# Substitutions in an antibody Fv against a bacterial cyclase

A leucine on a helix of the target, a bacterial cyclase, sits among aromatic side chains from the starting antibody's heavy variable domain (VH). Nearby, the light variable domain (VL) meets the target's terminal strands.

Target sequence: MQVTAKVTIQNATYEAWYDFFLSYADRRGNFVKNEKVEKISSNEAKVSFEIIDLEGLTELSASKEIIEKEAEMGVATEII

Starting design: VH: QITLKESGPTLVKPTQTLTLTCTVSGFSLTDYYVHWIRQPPGKALEWLGVIFHPRFYMYNAAFMSRLTITKDNSKNQVVLTMNNMDPVDTATYYCARQRGNKWIFDYWGQGTLVTVSS VL: DIQMTQSPSSLSASVGDRVTITCKASQDIDDDLAWYQQKPGKAPKLLIYDADTRHTGVPDRFSGSGYGTDFTFTISSLQPEDIATYFCQQYKIWPLTFGQGTKLEIK

The predicted pose of the binder on its target:
Amino acid sequence: MQVTAKVTIQNATYEAWYDFFLSYADRRGNFVKNEKVEKISSNEAKVSFEIIDLEGLTELSASKEIIEKEAEMGVATEII
Amino acid sequence: QITLKESGPTLVKPTQTLTLTCTVSGFSLTDYYVHWIRQPPGKALEWLGVIFHPRFYMYNAAFMSRLTITKDNSKNQVVLTMNNMDPVDTATYYCARQRGNKWIFDYWGQGTLVTVSS
Amino acid sequence: DIQMTQSPSSLSASVGDRVTITCKASQDIDDDLAWYQQKPGKAPKLLIYDADTRHTGVPDRFSGSGYGTDFTFTISSLQPEDIATYFCQQYKIWPLTFGQGTKLEIK
């Protein structure tokens, strides 16, 4: 399933979010493929990818570390 | 025996909020994801949405502003809430089980007809 | 969103006839296409997935083919119990979308 997400960032810059996002690229690569990131603004990104392991992606997204970091940065993700 | 059953009101007035509950049996909501899908009379099925986790859900953009899906794994329930109902929302509402990583539906509830009228 | 267009909208056929229904996607969906049967007043039933693979318990007379944008669903020998609406679903690109259906009747 090919999806696109809009990422909004309220308490950090795009660059700080992108560094965080890249730090999980190896783990995310087990569950998605063909990932592309587009900077829309200093506080907005668009990410597209194909989901290949939905359960694994769900577990990663629900991990304590991801939740805490996203809360710190004010990150909200919406599938569009 | 795998079953899904939709329950809730069958008549709703315009502007009211619809709440439907899908109760499942024969499988765990930790192992399978349940979607909401509706069918207006004589028209194509419309996919509404799914919840995987409180922090990971997907809603059809056409309904995103007024749609909420929640689940309680311990109660075997997936709940659809749709605000500001309109007569065009009259449809049979189904819950359906996703077949693993293929986004297709191998088991469906019998459906519930929701009529929106004055 | 991917538009799924079925042809014909309705058809009548005799028991024993070969029936063919087509589904066209507005863009390439590889083989990520399913076919469902829906009898009046009932929930849909999954018949075919991955364009050509029968779901468990589906009779051999039901088959599918296609790749990319053009897909075909076939009933090799129509039976009385096959009276239903048939529709396709794509699952390549979010959001999931369905064809408008083909109503099949017996002459």

Binder residues carry a VH or VL label, unlabelled residues belong to the target, and numbering is sequential along each chain rather than by an antibody scheme. Every structure and outcome here is computed, and none has been confirmed by experiment.

## VH N101H

Q: What does histidine do in place of VH N101, in CDR-H3?

A: The mutant ranks worse than the starting design. The asparagine hydrogen-bonds to the backbone of L54, whereas histidine finds no lasting contact. Its ring probably cannot place a donor where the amide does.

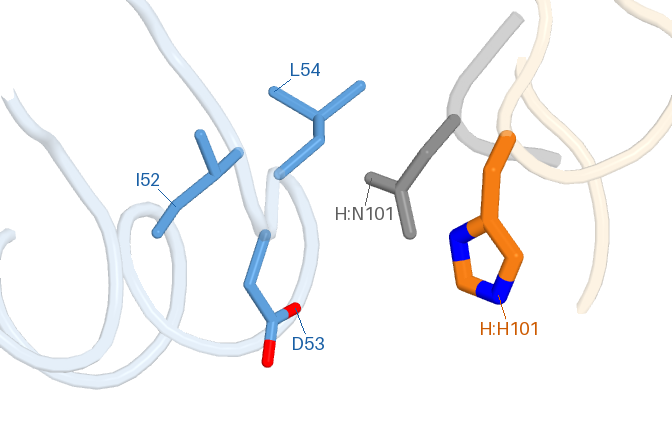
VH N101H beside I52, D53 and L54, with the old side chain gray, the new one orange and target residues blue. In every panel, a dashed line is a polar contact in that particular model; the text follows the consensus of the predictions, so the two can differ.

## VH N101L and VL L96R

Q: How does leucine at VH 101 fare alongside arginine at VL 96, in CDR-L3?

A: This mutant is far less likely to bind, by the model. It has no reliable pose, so its contacts are unknown. Leucine cannot supply the side-chain hydrogen bond to L54, and arginine brings a charge where VL L96 rests against M1; either could be responsible.

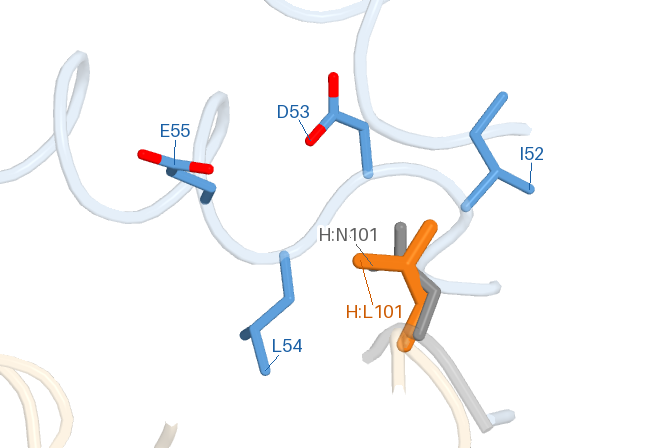
VH N101L laid onto the earlier design's pose, near I52, D53, L54 and E55.

## VH F52L and VL I93S

Q: What follows from shrinking both VH F52 in CDR-H2 and VL I93 in CDR-L3?

A: The pair ranks far worse. VH L52 keeps the phenylalanine's contact with L54 but misses T58, while VL 93 only grazes M1 and Q2 in either form. VH F56 also loses L54 and VH W103 loses I51, suggesting a wider loosening of the aromatic cluster.

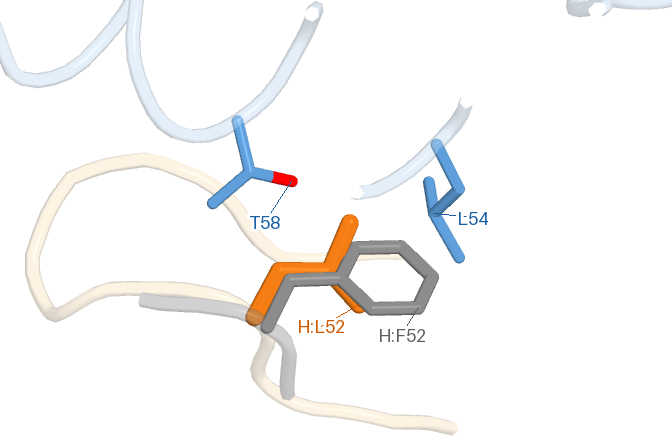
VH F52L with L54 and T58.

## VH N101V

Q: How does valine compare with asparagine at VH 101?

A: Valine is predicted to destabilize the complex. Like histidine, it gives up the hydrogen bond to the L54 backbone and makes no persistent contact. A new contact between VH M58 and V3 apparently does not compensate.

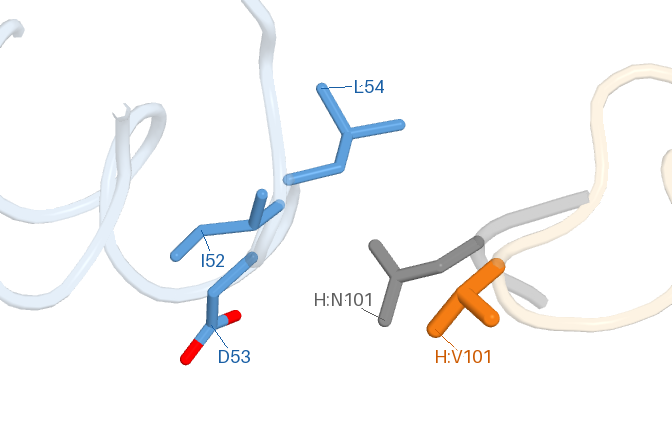
VH N101V near I52, D53 and L54.

## VH Y33F and VH M58V

Q: What if VH Y33 in CDR-H1 becomes phenylalanine and VH M58 in CDR-H2 becomes valine?

A: Binding becomes much less likely, by the model. Originally the tyrosine lies against L54 and the methionine against I79, but the mutant cannot be placed with confidence. The missing hydroxyl, valine's shorter reach or both may matter.

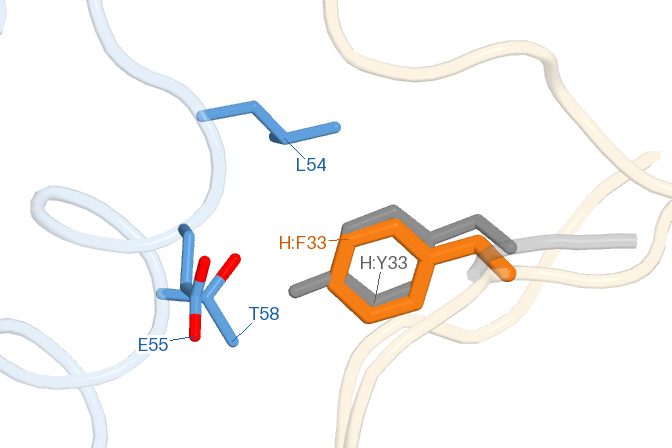
VH Y33F with L54, E55 and T58.

## VH F56L

Q: What happens with leucine in place of VH F56, in CDR-H2?

A: It ranks worse, leaving the starting design as the running best. The phenylalanine spans L54, L57 and T58, while leucine reaches only T58. Although VH H53 gains a hydrogen bond and packing with S61, this helical surface seems to prefer a broad ring.

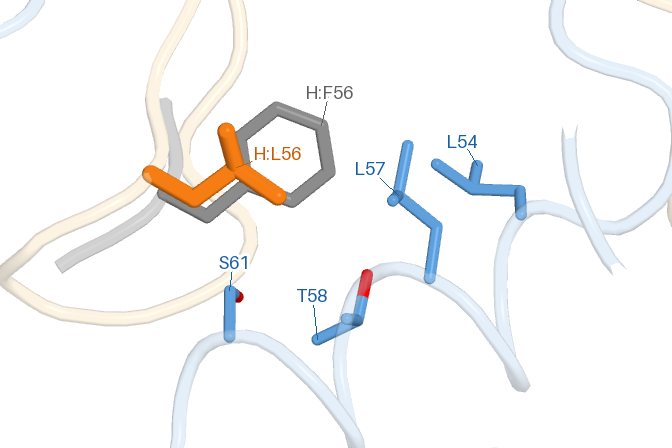
VH F56L beside L54, L57, T58 and S61.

## VL W94S

Q: What comes of exchanging VL W94, in CDR-L3, for serine?

A: The mutant ranks better and becomes the running best. Tryptophan touches M1, V3, I79 and I80; serine keeps only M1, plus the backbone hydrogen bond with Q2. Meanwhile VH F56 gains I79 and VH M58 gains V3, so removing the bulky ring may let CDR-H2 settle against the strands.

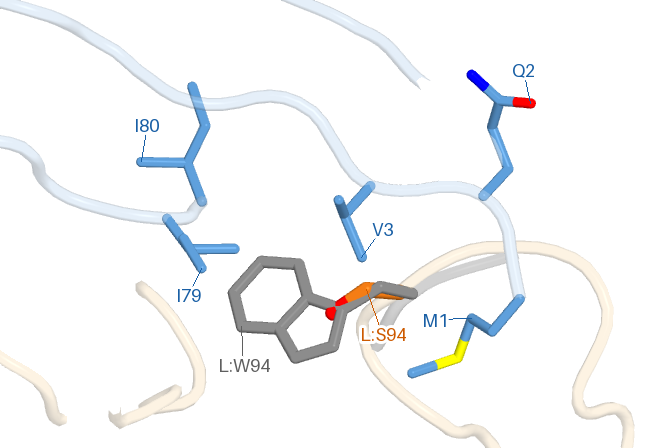
VL W94S with M1, Q2, V3, I79 and I80.

## VH Y57K and VH G100T

Q: How do lysine at VH 57 in CDR-H2 and threonine at VH 100 in CDR-H3 fare?

A: Together they are predicted to stabilize the complex, and both carry forward. VH 57 still only brushes I79, and VH 100 still has no lasting contact. Elsewhere, VH Y59 forms a backbone-to-backbone hydrogen bond with I79 and VH F56 reaches S61, while VH N101 loses its bond to L54. The benefit looks indirect, perhaps through loop shape, and cannot be assigned to either substitution.

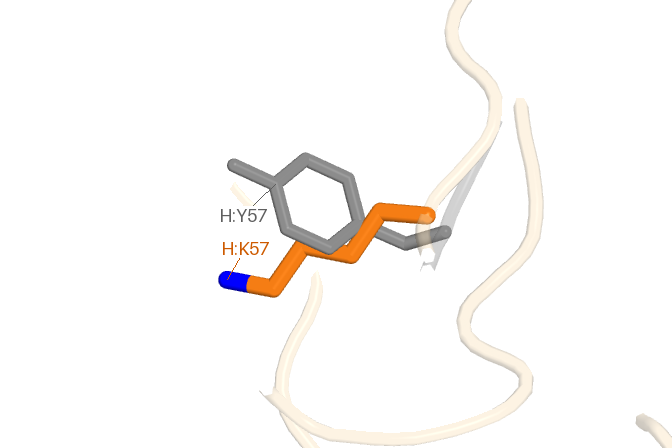
VH Y57K, with no target residue close enough to be drawn.

## VH F52S and VL S94D

Q: What do serine at VH 52 and aspartate at VL 94 do together?

A: They rank far worse than the running best. VH 52 trades its contact with L54 for packing and a hydrogen bond at T58, which VH H53 now touches too. VL D94 keeps the contacts serine has in the running best, with M1, Q2 and V3, but puts a charge beside nonpolar side chains. Either change might explain why VH F56 leaves S61 and VH Y59 loses its bond to I79.

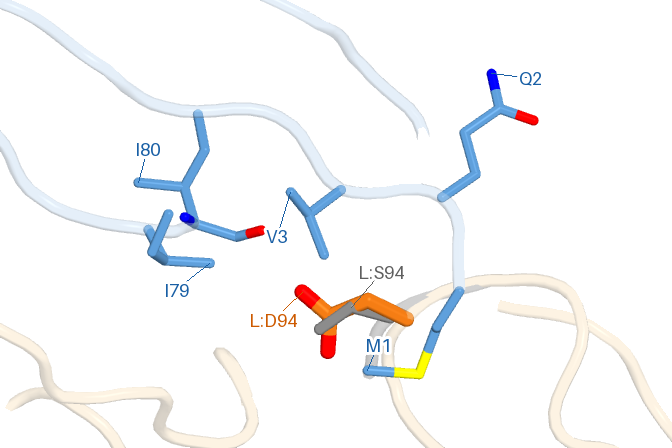
VL S94D among M1, Q2, V3, I79 and I80.

## VL K92D and VL S94W

Q: What if CDR-L3 takes aspartate at VL 92 and regains tryptophan at VL 94?

A: The pair is predicted to destabilize the complex greatly. Both positions keep their backbone bonds with Q2, the tryptophan again reaches I79 and I80, and VH F52 touches T58. However, VH F56 loses S61 and I79, and the bond from VH Y59 to I79 disappears. This fits tryptophan crowding out CDR-H2, though the charge reversal may contribute.

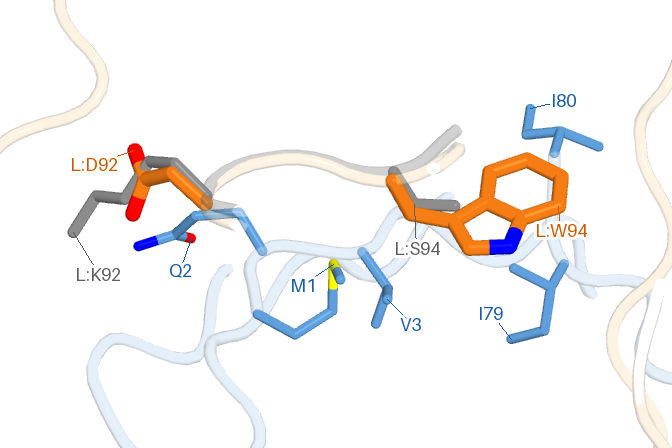
VL S94W and VL K92D with M1, Q2, V3, I79 and I80.

## VH H53N and VH M58I

Q: How does CDR-H2 respond to asparagine at VH 53 and isoleucine at VH 58?

A: By the model, this mutant is more likely to bind, and it becomes the running best. Where histidine leans on A62, asparagine hydrogen-bonds to S61 and the backbone of T58. Branched isoleucine covers V3 and I80 as well as methionine's partner, I79. Framework residue VH A61 also gains I80, while VH F56 loses S61. Polar bonding on the helix and fuller packing on the strands could each help.

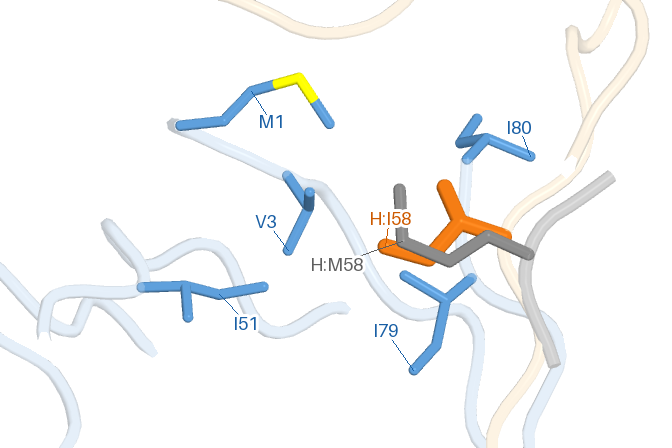
VH M58I near M1, V3, I51, I79 and I80.

## VH W103L

Q: What is the effect of leucine in place of VH W103, in CDR-H3?

A: The mutant ranks far worse. Tryptophan bridges M1, I51 and L54, a hydrophobic patch running from strands to helix. Leucine retains only M1 and is probably too small to cover the rest.

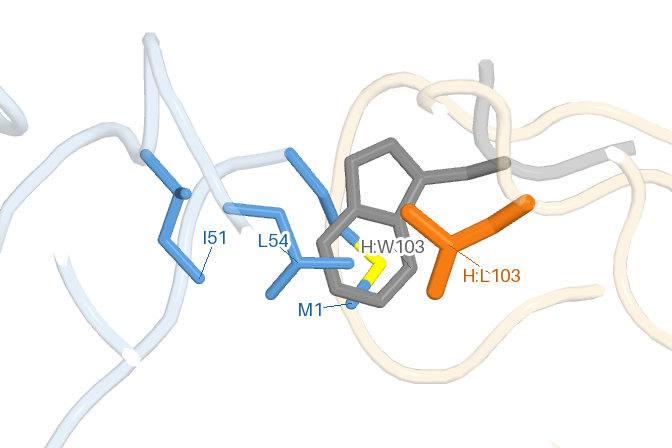
VH W103L with M1, I51 and L54.

## VH W103M

Q: And methionine at VH 103?

A: It is less likely to bind than the running best, by the model, though the setback is smaller than with leucine. It too holds M1 and loses I51 and L54, so the contacts do not explain the difference between them.

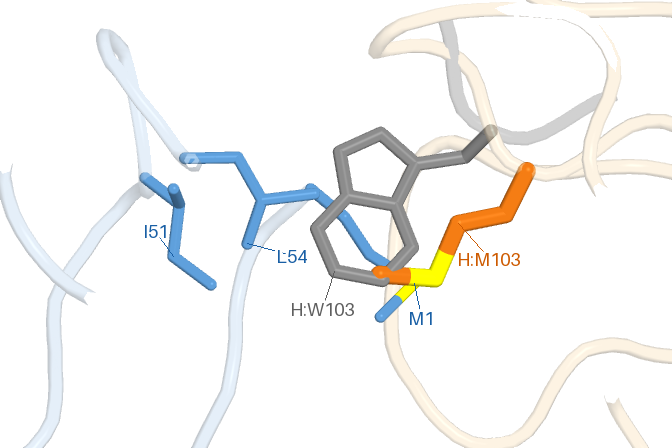
VH W103M beside M1, I51 and L54.

## VH I58L

Q: What happens when VH I58 becomes its isomer, leucine?

A: The substitution is predicted to destabilize the complex. Leucine touches the same V3, I79 and I80, and VL S94 even gains a hydrogen bond to the I80 backbone. The contacts leave this result unexplained; isoleucine's shape may simply fit better.

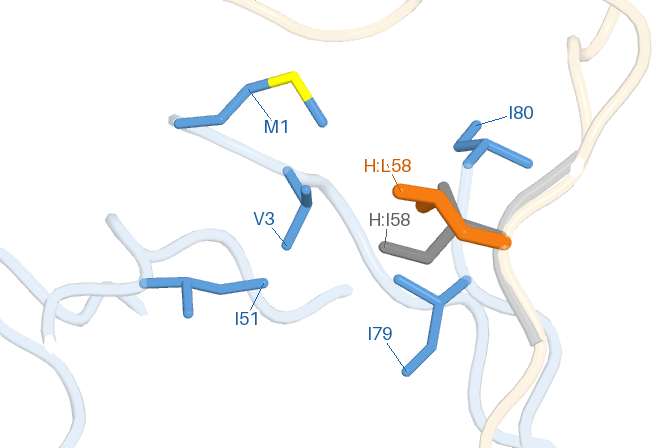
VH I58L with M1, V3, I51, I79 and I80.

## VH Q98M

Q: How does methionine fare in place of VH Q98, in CDR-H3?

A: It ranks about the same and is not carried forward. Glutamine only skims L54, whereas methionine rests against it. That leucine may already be covered well enough that more contact adds little.

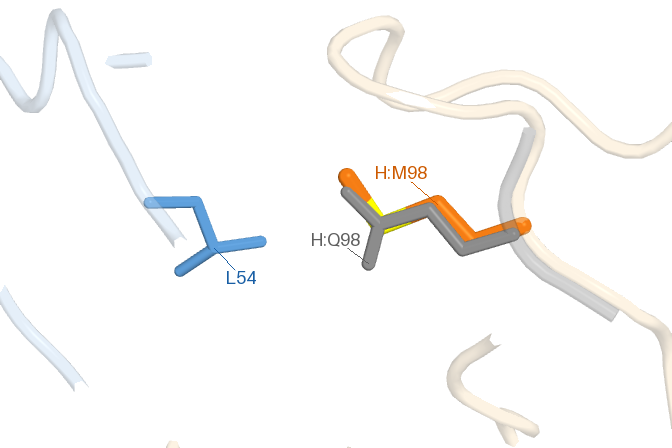
VH Q98M next to L54.

## VH F52L and VH Q98F

Q: What about leucine at VH 52 combined with phenylalanine at VH 98?

A: The combination ranks worse. VH L52 still meets L54, and VH F98 packs against it more fully than glutamine does. VH N53 gains packing with T58, VH R55 a salt bridge with E70, and VH N101 its earlier bond to L54. These gains do not explain the decline, although every mutant that replaces VH F52 fares worse.

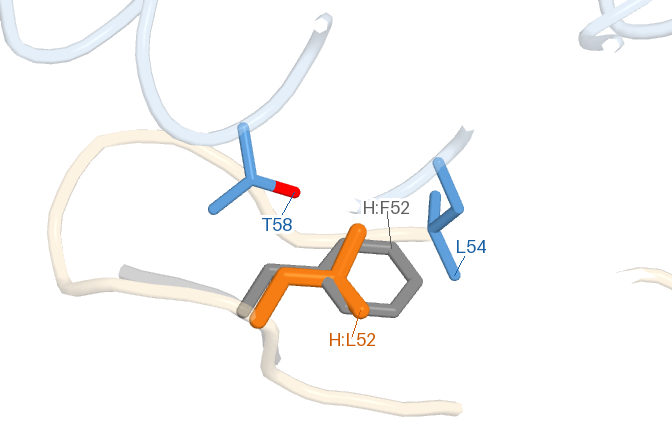
VH F52L beside L54 and T58.

## The design with VH H53N, Y57K, M58I, G100T and VL W94S

The overall best carries these substitutions. It ranks far better than the starting design, and its interface is predicted with confidence.

Final design: VH: QITLKESGPTLVKPTQTLTLTCTVSGFSLTDYYVHWIRQPPGKALEWLGVIFNPRFKIYNAAFMSRLTITKDNSKNQVVLTMNNMDPVDTATYYCARQRTNKWIFDYWGQGTLVTVSS VL: DIQMTQSPSSLSASVGDRVTITCKASQDIDDDLAWYQQKPGKAPKLLIYDADTRHTGVPDRFSGSGYGTDFTFTISSLQPEDIATYFCQQYKISPLTFGQGTKLEIK

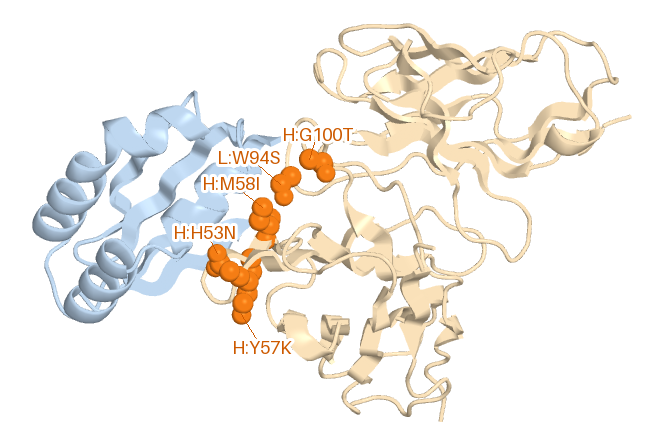
The whole final complex, with the target pale blue, the binder pale orange and side chains that differ from the start as orange spheres.

## What this target wants from a binder

On the helix, the predictions favor aromatic side chains around L54: VH Y33, VH F52, VH F56 and VH W103, which also covers M1 and I51. Single substitutions support the last two, while the first two are changed only in pairs. Polar groups suit the rim, where VH Y33 bonds to E55 and VH N53 to T58 and S61.

On the strands, they favor backbone pairing, from VL K92 and VL S94 to Q2 and from VH Y59 to I79. Nonpolar packing accompanies it, with VH I58 over V3, I79 and I80, and VL L96 against M1. A small, neutral residue at VL 94 appears to leave room for CDR-H2.

The predictions argue against trimming the aromatic cluster, putting tryptophan at VL 94 or swapping VH I58 for leucine. Less certainly, they disfavor charge at VL 94 or VL 96, beside M1. Added contacts alone do not reliably improve predicted binding.